# Mutating a minibinder against a cyanobacterial epimerase/dehydratase

The target is an NAD-dependent epimerase/dehydratase from Cyanobacteriota.

Target sequence: MTAALILVAGATGGVGQLAVAKALEKGFTVRVLTRQADKAKQMFGDRVEIAVGDIRQPNTLPAAVQNVTHIICCTGTTAFPSAKWDFQNFFSAQNSPQQVDAVGVKNLVAAAPQDLQRFVFVSSCGVLRKKQFPFSILNAFGVLDAKQEGEEAIATSGLPYTIIRPGRLIDSPYTSYDLNTLLKATTDGKLAVVVGTGDTLVGDTSRIDVATACVECISDPVTVNKTFEIVNSGARPEITDWEALFAQLN

Starting binder: SYMSKLSEKDQKELFKLVDKLIELIDKGASDKKIAKQAKQIVDFLVKRVDDVEVALKIVDELYEEMLKKYGNKNLKAYFQIIEDGIIDYYNN

Co-folded model of the target and the binder:
């Protein structure tokens, strides 16, 4: 029986930082995949293994996935072209949705150990509603197209997977600008966690609830090969019953 | 007001960019044209405002002003897209 080793891709991002924190709280051994080893060391210290690599560069991945039992892929990029993209070619920019959420995810899937126990992917609400307002505006530069390509690569890989589609990411009262502050934040929820299937839900989702769902699904066999939406809605109980939420996916 | 952190010239240009966005929405312009206009608003703000909280407060004030000017139009989702673009810039 192999001890669990969770690789978190996108570990220095908003959801990814919180996923690392939640996995550590659960007692998992965590490796982070990062282009920025110094930033990851500053954020996580000695609490994680650090693998330097880039999902867009396949030759960096074999060492990163060695002995990994689970992957939480929280990679993502901006919906809009930004100064951090190559403004001359939005769809081929190195940090574009196509390069990160499609090409990069395909590379990570291809590199994953064949005996991987779960591939968890943070996708988005709206990947099946790309022609409907407001998702059609969100997808104007291809972010939902890229997420859907990543989903398809995972779903056809033969790997056990869970695909999580959050709504609009909102972390009231905190802005998402200071990600180190978010790592220390308590859950922003006055609203409950709600799950759905078929890309039918609309709403906002706190990053802490997305991250918690990513970690909670690893231990729950009901979520194997499931794709679901997660949004915040309704009155929040004192304790979120993830087992009961995931039971709705059957 | 947070808008006052922009010069009067910049305030007028910002309102012009948003008026153009609403014009494109009213005409039934393509989603790509609307998204490009939203991106211009994001770019305008992030070039001139260093603090993400200040930028988001400016968008809140701008939203309130556009509701006064244009009445009950379905603008909220478009302004949420602008806010998300701003947050993405500062987090990436």
């Amino acid at each position: 029986m192999t001890a669990a080793l969770i690789l978190v891709a996108g570990a220095t991002g908003g959801v990814g930082q919180l996923a690392v924190a939640k996995a550590l709280e659960k007692g998992f051994t965590v490796r982070v995949l990062t282009r920025q080893a110094d930033k990851a060391k500053q954020m996580f210290g000695d609490r994680v293994e650090i693998a330097v690599g880039d999902i867009r560069q396949p030759n960096t991945l074999p060492a990163a996935v060695q002995n990994v039992t689970h992957i939480i892929c929280c990679t993502g990029t901006t919906a809009f072209p930004s100064a951090k993209w190559d403004f001359q070619n939005f769809f081929s920019a190195q940090n574009s949705p196509q390069q990160v959420d499609a090409v990069g995810v395909k590379n990570l899937v291809a590199a994953a150990p064949q005996d991987l126990q779960r591939f968890v992917f943070v996708s988005s609400c709206g990947v099946l509603r790309k022609k409907q307002f407001p998702f059609s505006i969100l997808n104007a530069f291809g972010v939902l197209d890229a997420k859907q390509e990543g989903e398809e690569a995972i779903a056809t890989s033969g790997l056990p997977y869970t695909i999580i589609r959050p709504g609009r990411l909102i972390d009231s009262p905190y802005t998402s600008y200071d990600l180190n502050t978010l790592l220390k934040a308590t859950t922003d929820g006055k609203l409950a966690v709600v799950v759905g299937t078929g890309d039918t839900l609309v709403g906002d989702t706190s990053r802490i609830d997305v991250a918690t769902a990513c970690v909670e699904c690893i231990s729950d066999p009901v979520t194997v090969n499931k794709t679901f939406e997660i949004v915040n809605s309704g009155a929040r109980p004192e304790i979120t019953d993830w087992e009961a939420l995931f039971a709705q996916l059957n | 007001s947070y808008m006052s952190k922009l010069s009067e010239k910049d305030q007028k240009e910002l309102f012009k960019l948003v008026d153009k966005l609403i014009e494109l929405i009213d005409k039934g312009a393509s989603d790509k044209k609307i998204a490009k206009q939203a991106k211009q608003i994001v770019d305008f703000l992030v070039k001139r405002v260093d603090d993400v909280e200040v930028a988001l407060k400016i968008v809140d004030e701008l939203y309130e002003e556009m509701l006064k000017k244009y009445g009950n139009k379905n603008l909220k989702a478009y302004f949420q897209i602008i806010e998300d673009g701003i947050i993405d810039y500062y987090n990436n």

Every structure here is computed, and every binding outcome is a prediction drawn from those structures rather than a measurement.

## Trial 1: Asn92→Gln

Asn92, the binder's last residue, makes a backbone hydrogen bond with target Lys84. Does lengthening it to glutamine make the association less stable?

Result: No, predicted stability is about the same.

Gln92 keeps that bond, adds another to target Ser82 and rests against target Thr78. Contacts made by a mobile chain end may be worth little. The starting design remains the template, the best design so far and the base for the next mutation.

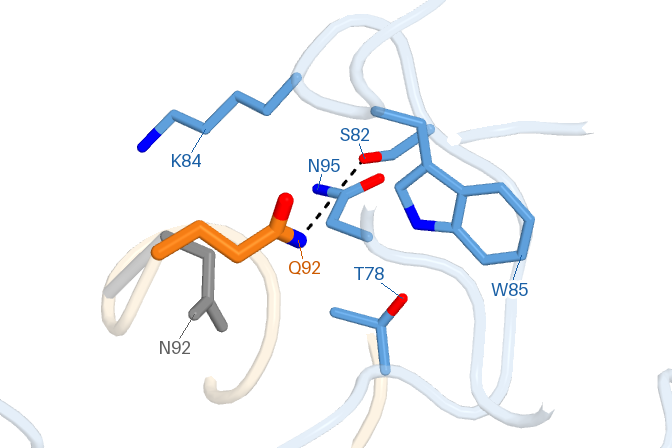
Asn92→Gln near target Thr78, Ser82 and Lys84, with the old side chain gray, the new one orange and target residues blue. Throughout, dashed lines are the polar contacts of just the one model drawn; some don't hold up in repeat predictions, and the text doesn't count them.

## Trial 2: Ile34→Val + Asp84→Glu + Asn91→Ile

Binder Ile34, in helix 2, touches target Ile137. In helix 4, Asp84 forms a salt bridge with target Arg168, while Asn91 lies against target Ser176 and Tyr177 and hydrogen-bonds to the latter's backbone. Would swapping all three be an upgrade?

Result: No, a large predicted downgrade.

The model cannot place this binder with confidence, so there are no new contacts to read. Valine is smaller, glutamate longer, and isoleucine has no side-chain hydrogen bonds to offer; any of these could matter. The template stays.

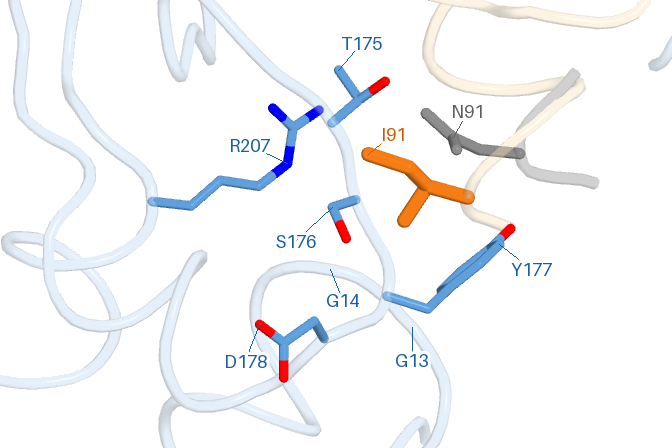
Asn91→Ile near target Thr175, Ser176 and Tyr177.

## Trial 3: Glu53→Ala + Ile81→Leu + Asn91→Pro

Binder Glu53, in helix 3, grazes target Thr175. Ile81, in helix 4, nestles against target Phe80 and Ile137, and Asn91 holds target Ser176 and Tyr177. With these mutations, how would the binder fare?

Result: Likely worse than the template.

The binder settles differently. Ala53 has no lasting contact, Leu81 adds target Leu138 to its partners, and Pro91 only brushes target Lys39. Binder Asp84 picks up target Thr78 and loses its close packing with Arg168. Losing Asn91's hydrogen bond is a plausible cost, though this trial cannot isolate it. None is kept.

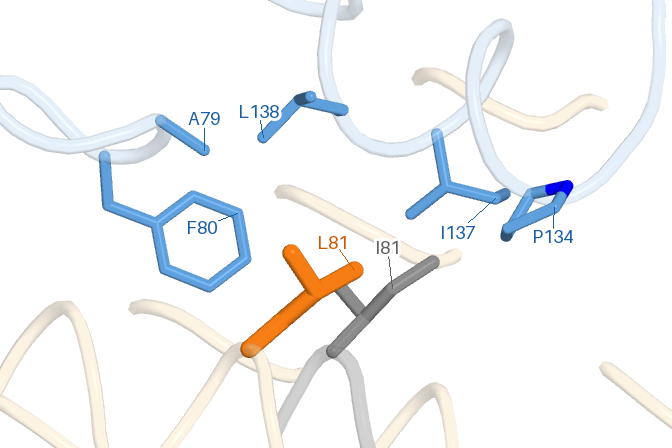
Ile81→Leu near target Phe80, Ile137 and Leu138.

## Trial 4: Asp88→Ser

Binder Asp88, in helix 4, sits against Thr78 in a target loop. Is the serine variant a stronger binder?

Result: No, it is predicted to be weaker.

Ser88 still touches Thr78 and even hydrogen-bonds to it, so the contacts do not explain the drop. Aspartate's charge or reach may be useful here, and Asp88 stays.

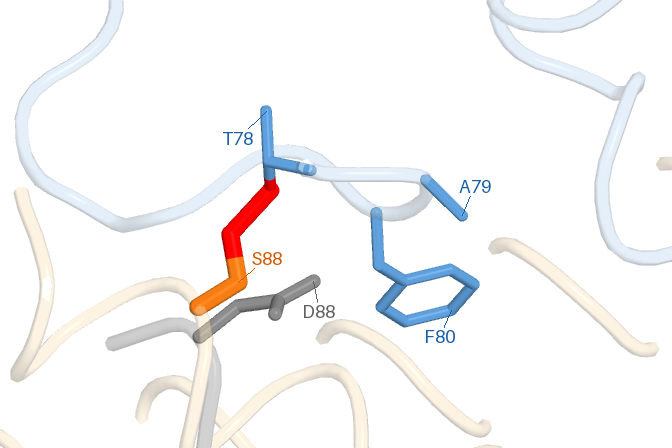
Asp88→Ser near target Thr78, Ala79 and Phe80.

## Trial 5: Asp31→Pro + Ile87→Thr

Binder Asp31, in helix 2, hydrogen-bonds to target Ser136 and touches both it and Ile137. Ile87, in helix 4, has no persistent partner on the target. What's the binding verdict on this pair?

Result: Favorable, with stronger predicted binding.

Pro31 gives up the hydrogen bond but keeps both neighbors. Thr87 meets target Tyr174, as do binder Val52 and Leu56, and Asn91 gains a hydrogen bond to the backbone of target Gly14. Proline's nonpolar ring may suit Ile137 better than a charge does, but the new Tyr174 contacts could matter just as much. Both mutations enter the template.

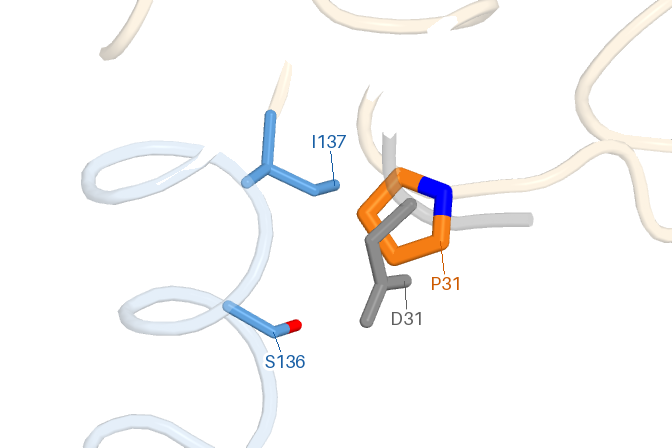
Asp31→Pro near target Ser136 and Ile137.

## Trial 6: Ala35→Met + Gln40→Lys + Gln80→Glu

In binder helix 2, Ala35 only skims target Phe80, Ile137, Ala140 and Phe141, and Gln40 makes no steady contact. Gln80, in helix 4, leans on target Arg168. Do these mutations make the association less stable?

Result: No, the modelled association becomes more stable.

Met35 makes full contact with the hydrophobic patch that alanine skimmed, Glu80 adds a salt bridge to Arg168, and Lys40 stays clear. The binder repositions, giving up its contacts with target Tyr174 while Pro31 gains target Ala140, Leu56 gains Thr175 and Asn74 gains Phe133. Better filling and charge pairing are both reasonable explanations. All three mutations carry forward.

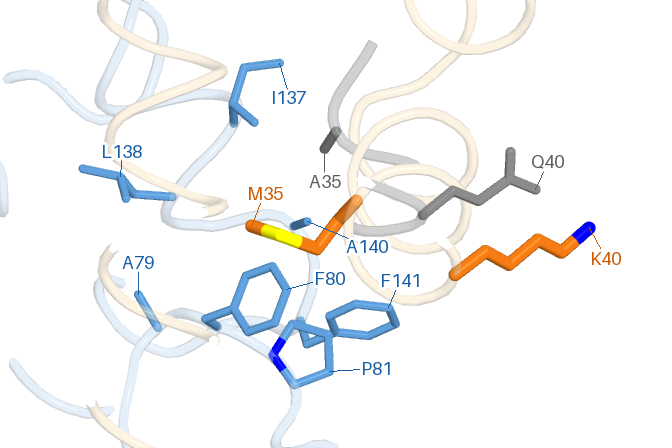
Ala35→Met and Gln40→Lys, with target Phe80, Ile137, Ala140 and Phe141.

## Trial 7: Asn92→Gln

In the current template, binder Asn92 still makes its backbone hydrogen bond with target Lys84. Suppose glutamine goes in now: is that an upgrade?

Result: No, the prediction is more of a wash.

Gln92 finds no steady partner this time, and binder Tyr89 loses target Ala83. Gaining contacts at this terminus in trial 1 and losing them here make equally little difference, suggesting that it contributes little. Asn92 stays.

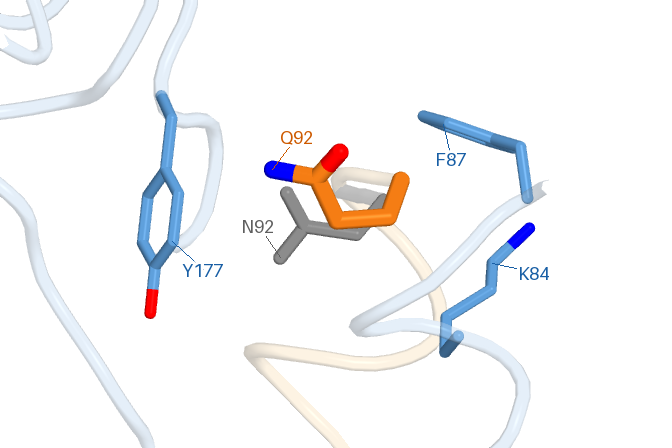
Asn92→Gln near target Lys84, Phe87 and Tyr177.

## Trial 8: Gly85→Ile

Binder Gly85, in helix 4, makes only glancing contact with target Phe80. Were the binder to carry isoleucine here, how would it fare?

Result: Likely on par with the template.

Ile85 presses against target Phe80 and Trp85, and binder Glu80 gains a backbone hydrogen bond with target Arg168. However, binder Ala38 and Val42 both lose Phe80. The added bulk seems to trade one set of contacts for another, and Gly85 remains.

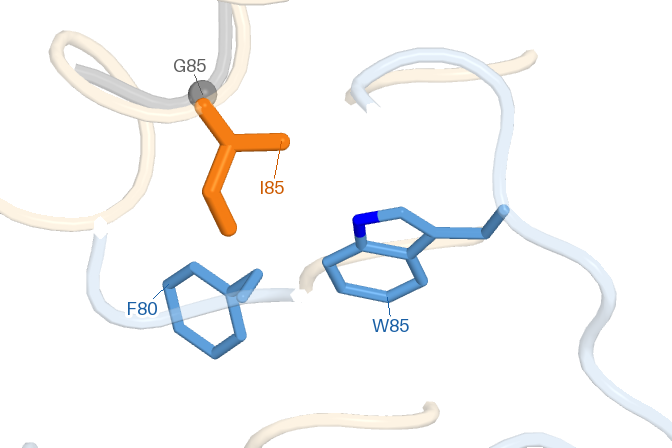
Gly85→Ile near target Phe80 and Trp85.

## Trial 9: Tyr78→Ser + Asp88→Met

Both positions lie in binder helix 4, where Tyr78 contacts target Phe133 and Ile137 and Asp88 contacts target Thr78. Is this variant a stronger binder?

Result: No, it is predicted to be much weaker.

Ser78 falls out of contact, while Met88 spreads across target Thr78, Phe80 and Ser82. The binder moves, and its Val42, Leu56 and Ile81 lose target Phe80, Thr175 and Leu138, respectively. Removing the aromatic ring may leave a gap, but trial 4 suggests that replacing Asp88 can also be costly. Neither is kept.

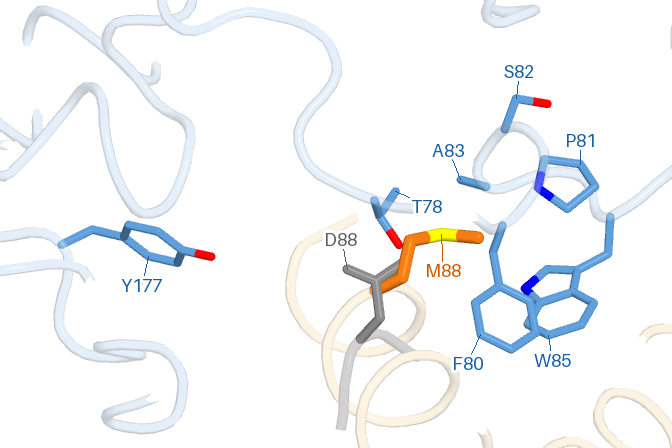
Asp88→Met near target Thr78, Phe80 and Ser82.

## Trial 10: Glu80→Tyr + Gly85→Tyr

Binder Glu80 forms a salt bridge with target Arg168, and Gly85 sits just within reach of target Phe80. What's the binding verdict on a tyrosine at each?

Result: Unfavorable, with far weaker predicted binding.

Tyr80 still touches Arg168 but cannot pair with its charge. Tyr85 reaches target Phe80 and Phe87, while the binder shifts, with Ala38 and Val42 losing Phe80 and Leu56 losing target Thr175. Isoleucine was tolerated at position 85, which casts suspicion on the missing salt bridge, though tyrosine may simply be too large. The template is unchanged.

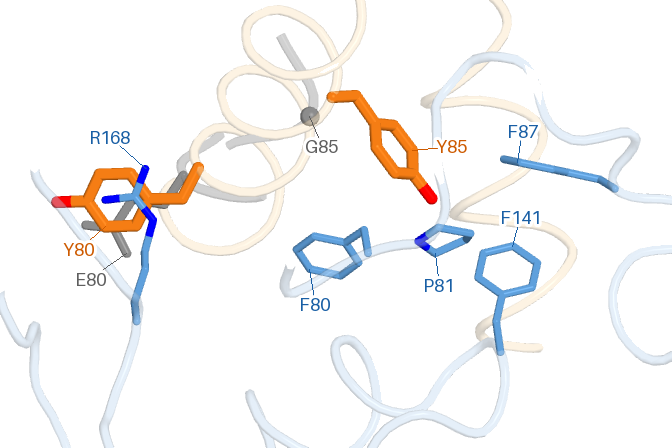
Glu80→Tyr and Gly85→Tyr near target Phe80, Phe87 and Arg168.

## Trial 11: Tyr78→Asp

Binder Tyr78 lays its ring against target Phe133 and Ile137. Does aspartate here make the association less stable?

Result: Yes, the modelled association becomes much less stable.

Asp78 hardly reaches Phe133. Binder Ile25 picks up that ring, but Asn74 loses it, and Leu56 and Ile81 again lose target Thr175 and Leu138. This lone mutation shows that position 78 matters. Together with trial 9, it suggests that small polar side chains cannot cover this hydrophobic surface. Tyr78 stays.

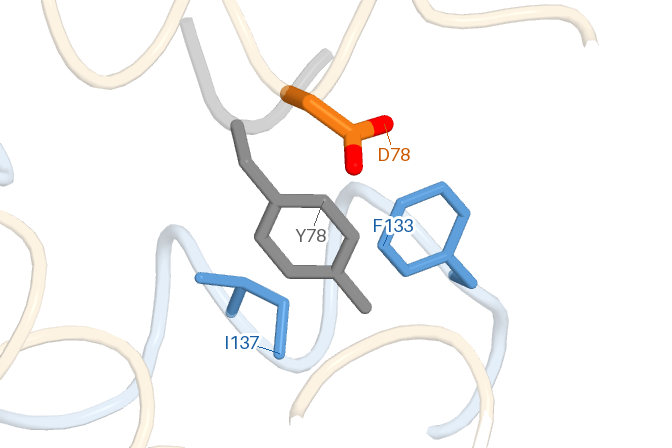
Tyr78→Asp near target Phe133 and Ile137.

## Trial 12: Ala38→Leu

Binder Ala38, in helix 2, touches target Phe80. Would swapping in leucine be an upgrade?

Result: Yes, a predicted upgrade.

Leu38 itself only grazes target Ile137, so its direct contacts do not explain the gain. Elsewhere, binder Lys32 gains target Ala140 and Lys39 gains Trp85, while Tyr78 loses Ile137. Leucine may act indirectly by adjusting how helix 2 sits. It joins the template.

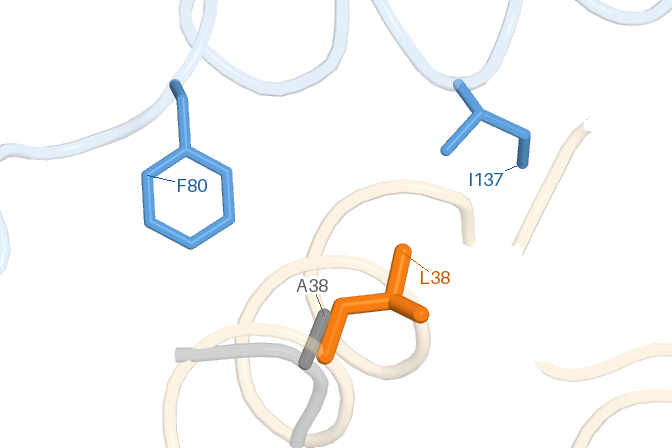
Ala38→Leu near target Phe80 and Ile137.

## Trial 13: Leu38→Ile + Lys39→Arg + Asp84→Glu

Binder Leu38 brushes target Ile137, Lys39 lies along target Trp85 and Phe87, and Asp84 pairs with target Arg168. With these three conservative swaps, how would the binder fare?

Result: Likely far worse than the template.

Ile38 has no steady contact, and Arg39 trades the aromatic packing for a hydrogen bond to the backbone of Trp85. Glu84 touches target Phe80 and loses the salt bridge, while binder Lys36 loses target Phe141. Asp84→Glu also features in trial 2's large drop, making it a suspect, but it is never tried alone. None is kept.

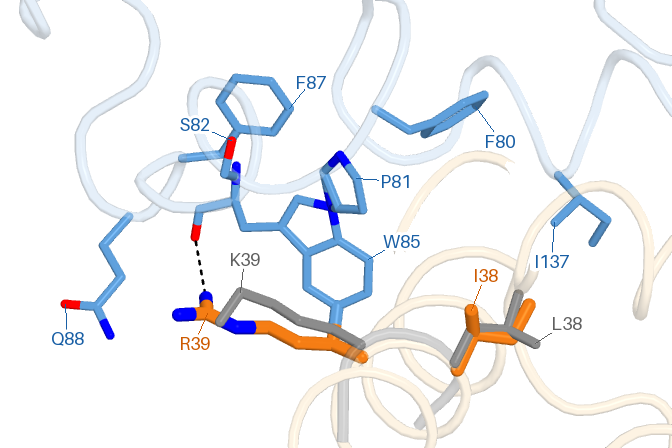
Leu38→Ile and Lys39→Arg near target Trp85, Phe87 and Ile137.

## Trial 14: Pro31→Asp + Glu80→Gln

Binder Pro31 contacts target Ser136, Ile137 and Ala140, and Glu80 holds target Arg168 through a salt bridge and a backbone hydrogen bond. Does restoring both starting residues give a stronger binder?

Result: No, predicted binding is much weaker.

Asp31 misses Ala140, and Gln80 touches Arg168 without either bond. Binder Lys39, Leu56 and Thr87 lose target Trp85, Thr175 and Tyr177, respectively, despite new contacts with Tyr174 elsewhere. At least one of Pro31 and Glu80 appears important, and both stay.

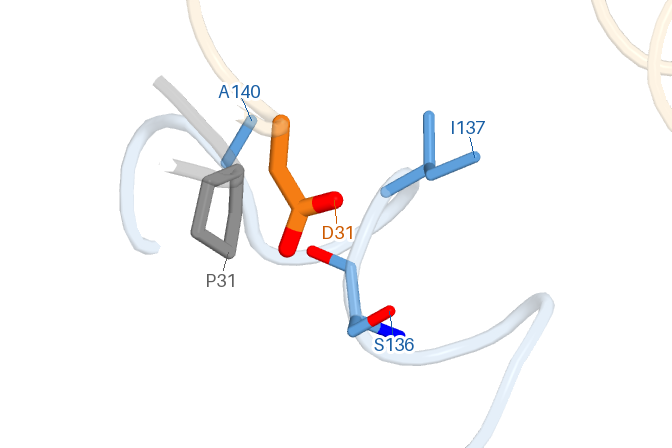
Pro31→Asp near target Ser136, Ile137 and Ala140.

## The final design

The best design comes from trial 12 and carries Asp31→Pro + Ala35→Met + Ala38→Leu + Gln40→Lys + Gln80→Glu + Ile87→Thr. It is predicted to bind far better than the start, with a confidently modelled interface.

Final binder: SYMSKLSEKDQKELFKLVDKLIELIDKGASPKKIMKQLKKIVDFLVKRVDDVEVALKIVDELYEEMLKKYGNKNLKAYFEIIEDGITDYYNN

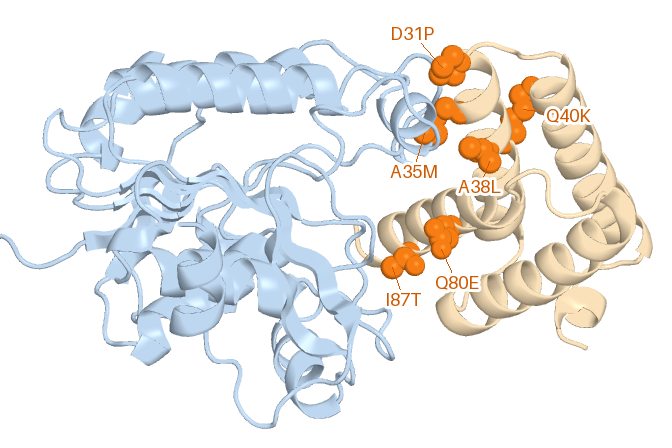
The final complex, with the target pale blue, the binder pale orange and side chains that differ from the start as orange spheres.

## What this target wants

The predictions favor nonpolar cover for target Phe80, Phe133, Ile137, Leu138, Ala140 and Phe141. Binder Pro31, Ile34, Met35, Ala77, Tyr78 and Ile81 supply much of it, with Leu38 apparently helping indirectly. Single mutations support the large ring at position 78 and leucine at 38; the evidence for Pro31 and Met35 comes from combinations.

They also favor acidic side chains around target Arg168, where binder Glu80, Glu83 and Asp84 form salt bridges. At the edges, binder Lys39 lies against target Trp85 and Phe87, while Asp88 and Asn91 offer polar groups that hydrogen-bond with Tyr177.

The changes to avoid, by these predictions, are small polar residues at binder position 78 and serine at 88. Removing Glu80's charge, lengthening Asp84 and replacing Asn91 look risky, though each fares badly only alongside other mutations. Extra contacts from Ile85 or Gln92 bring no predicted gain.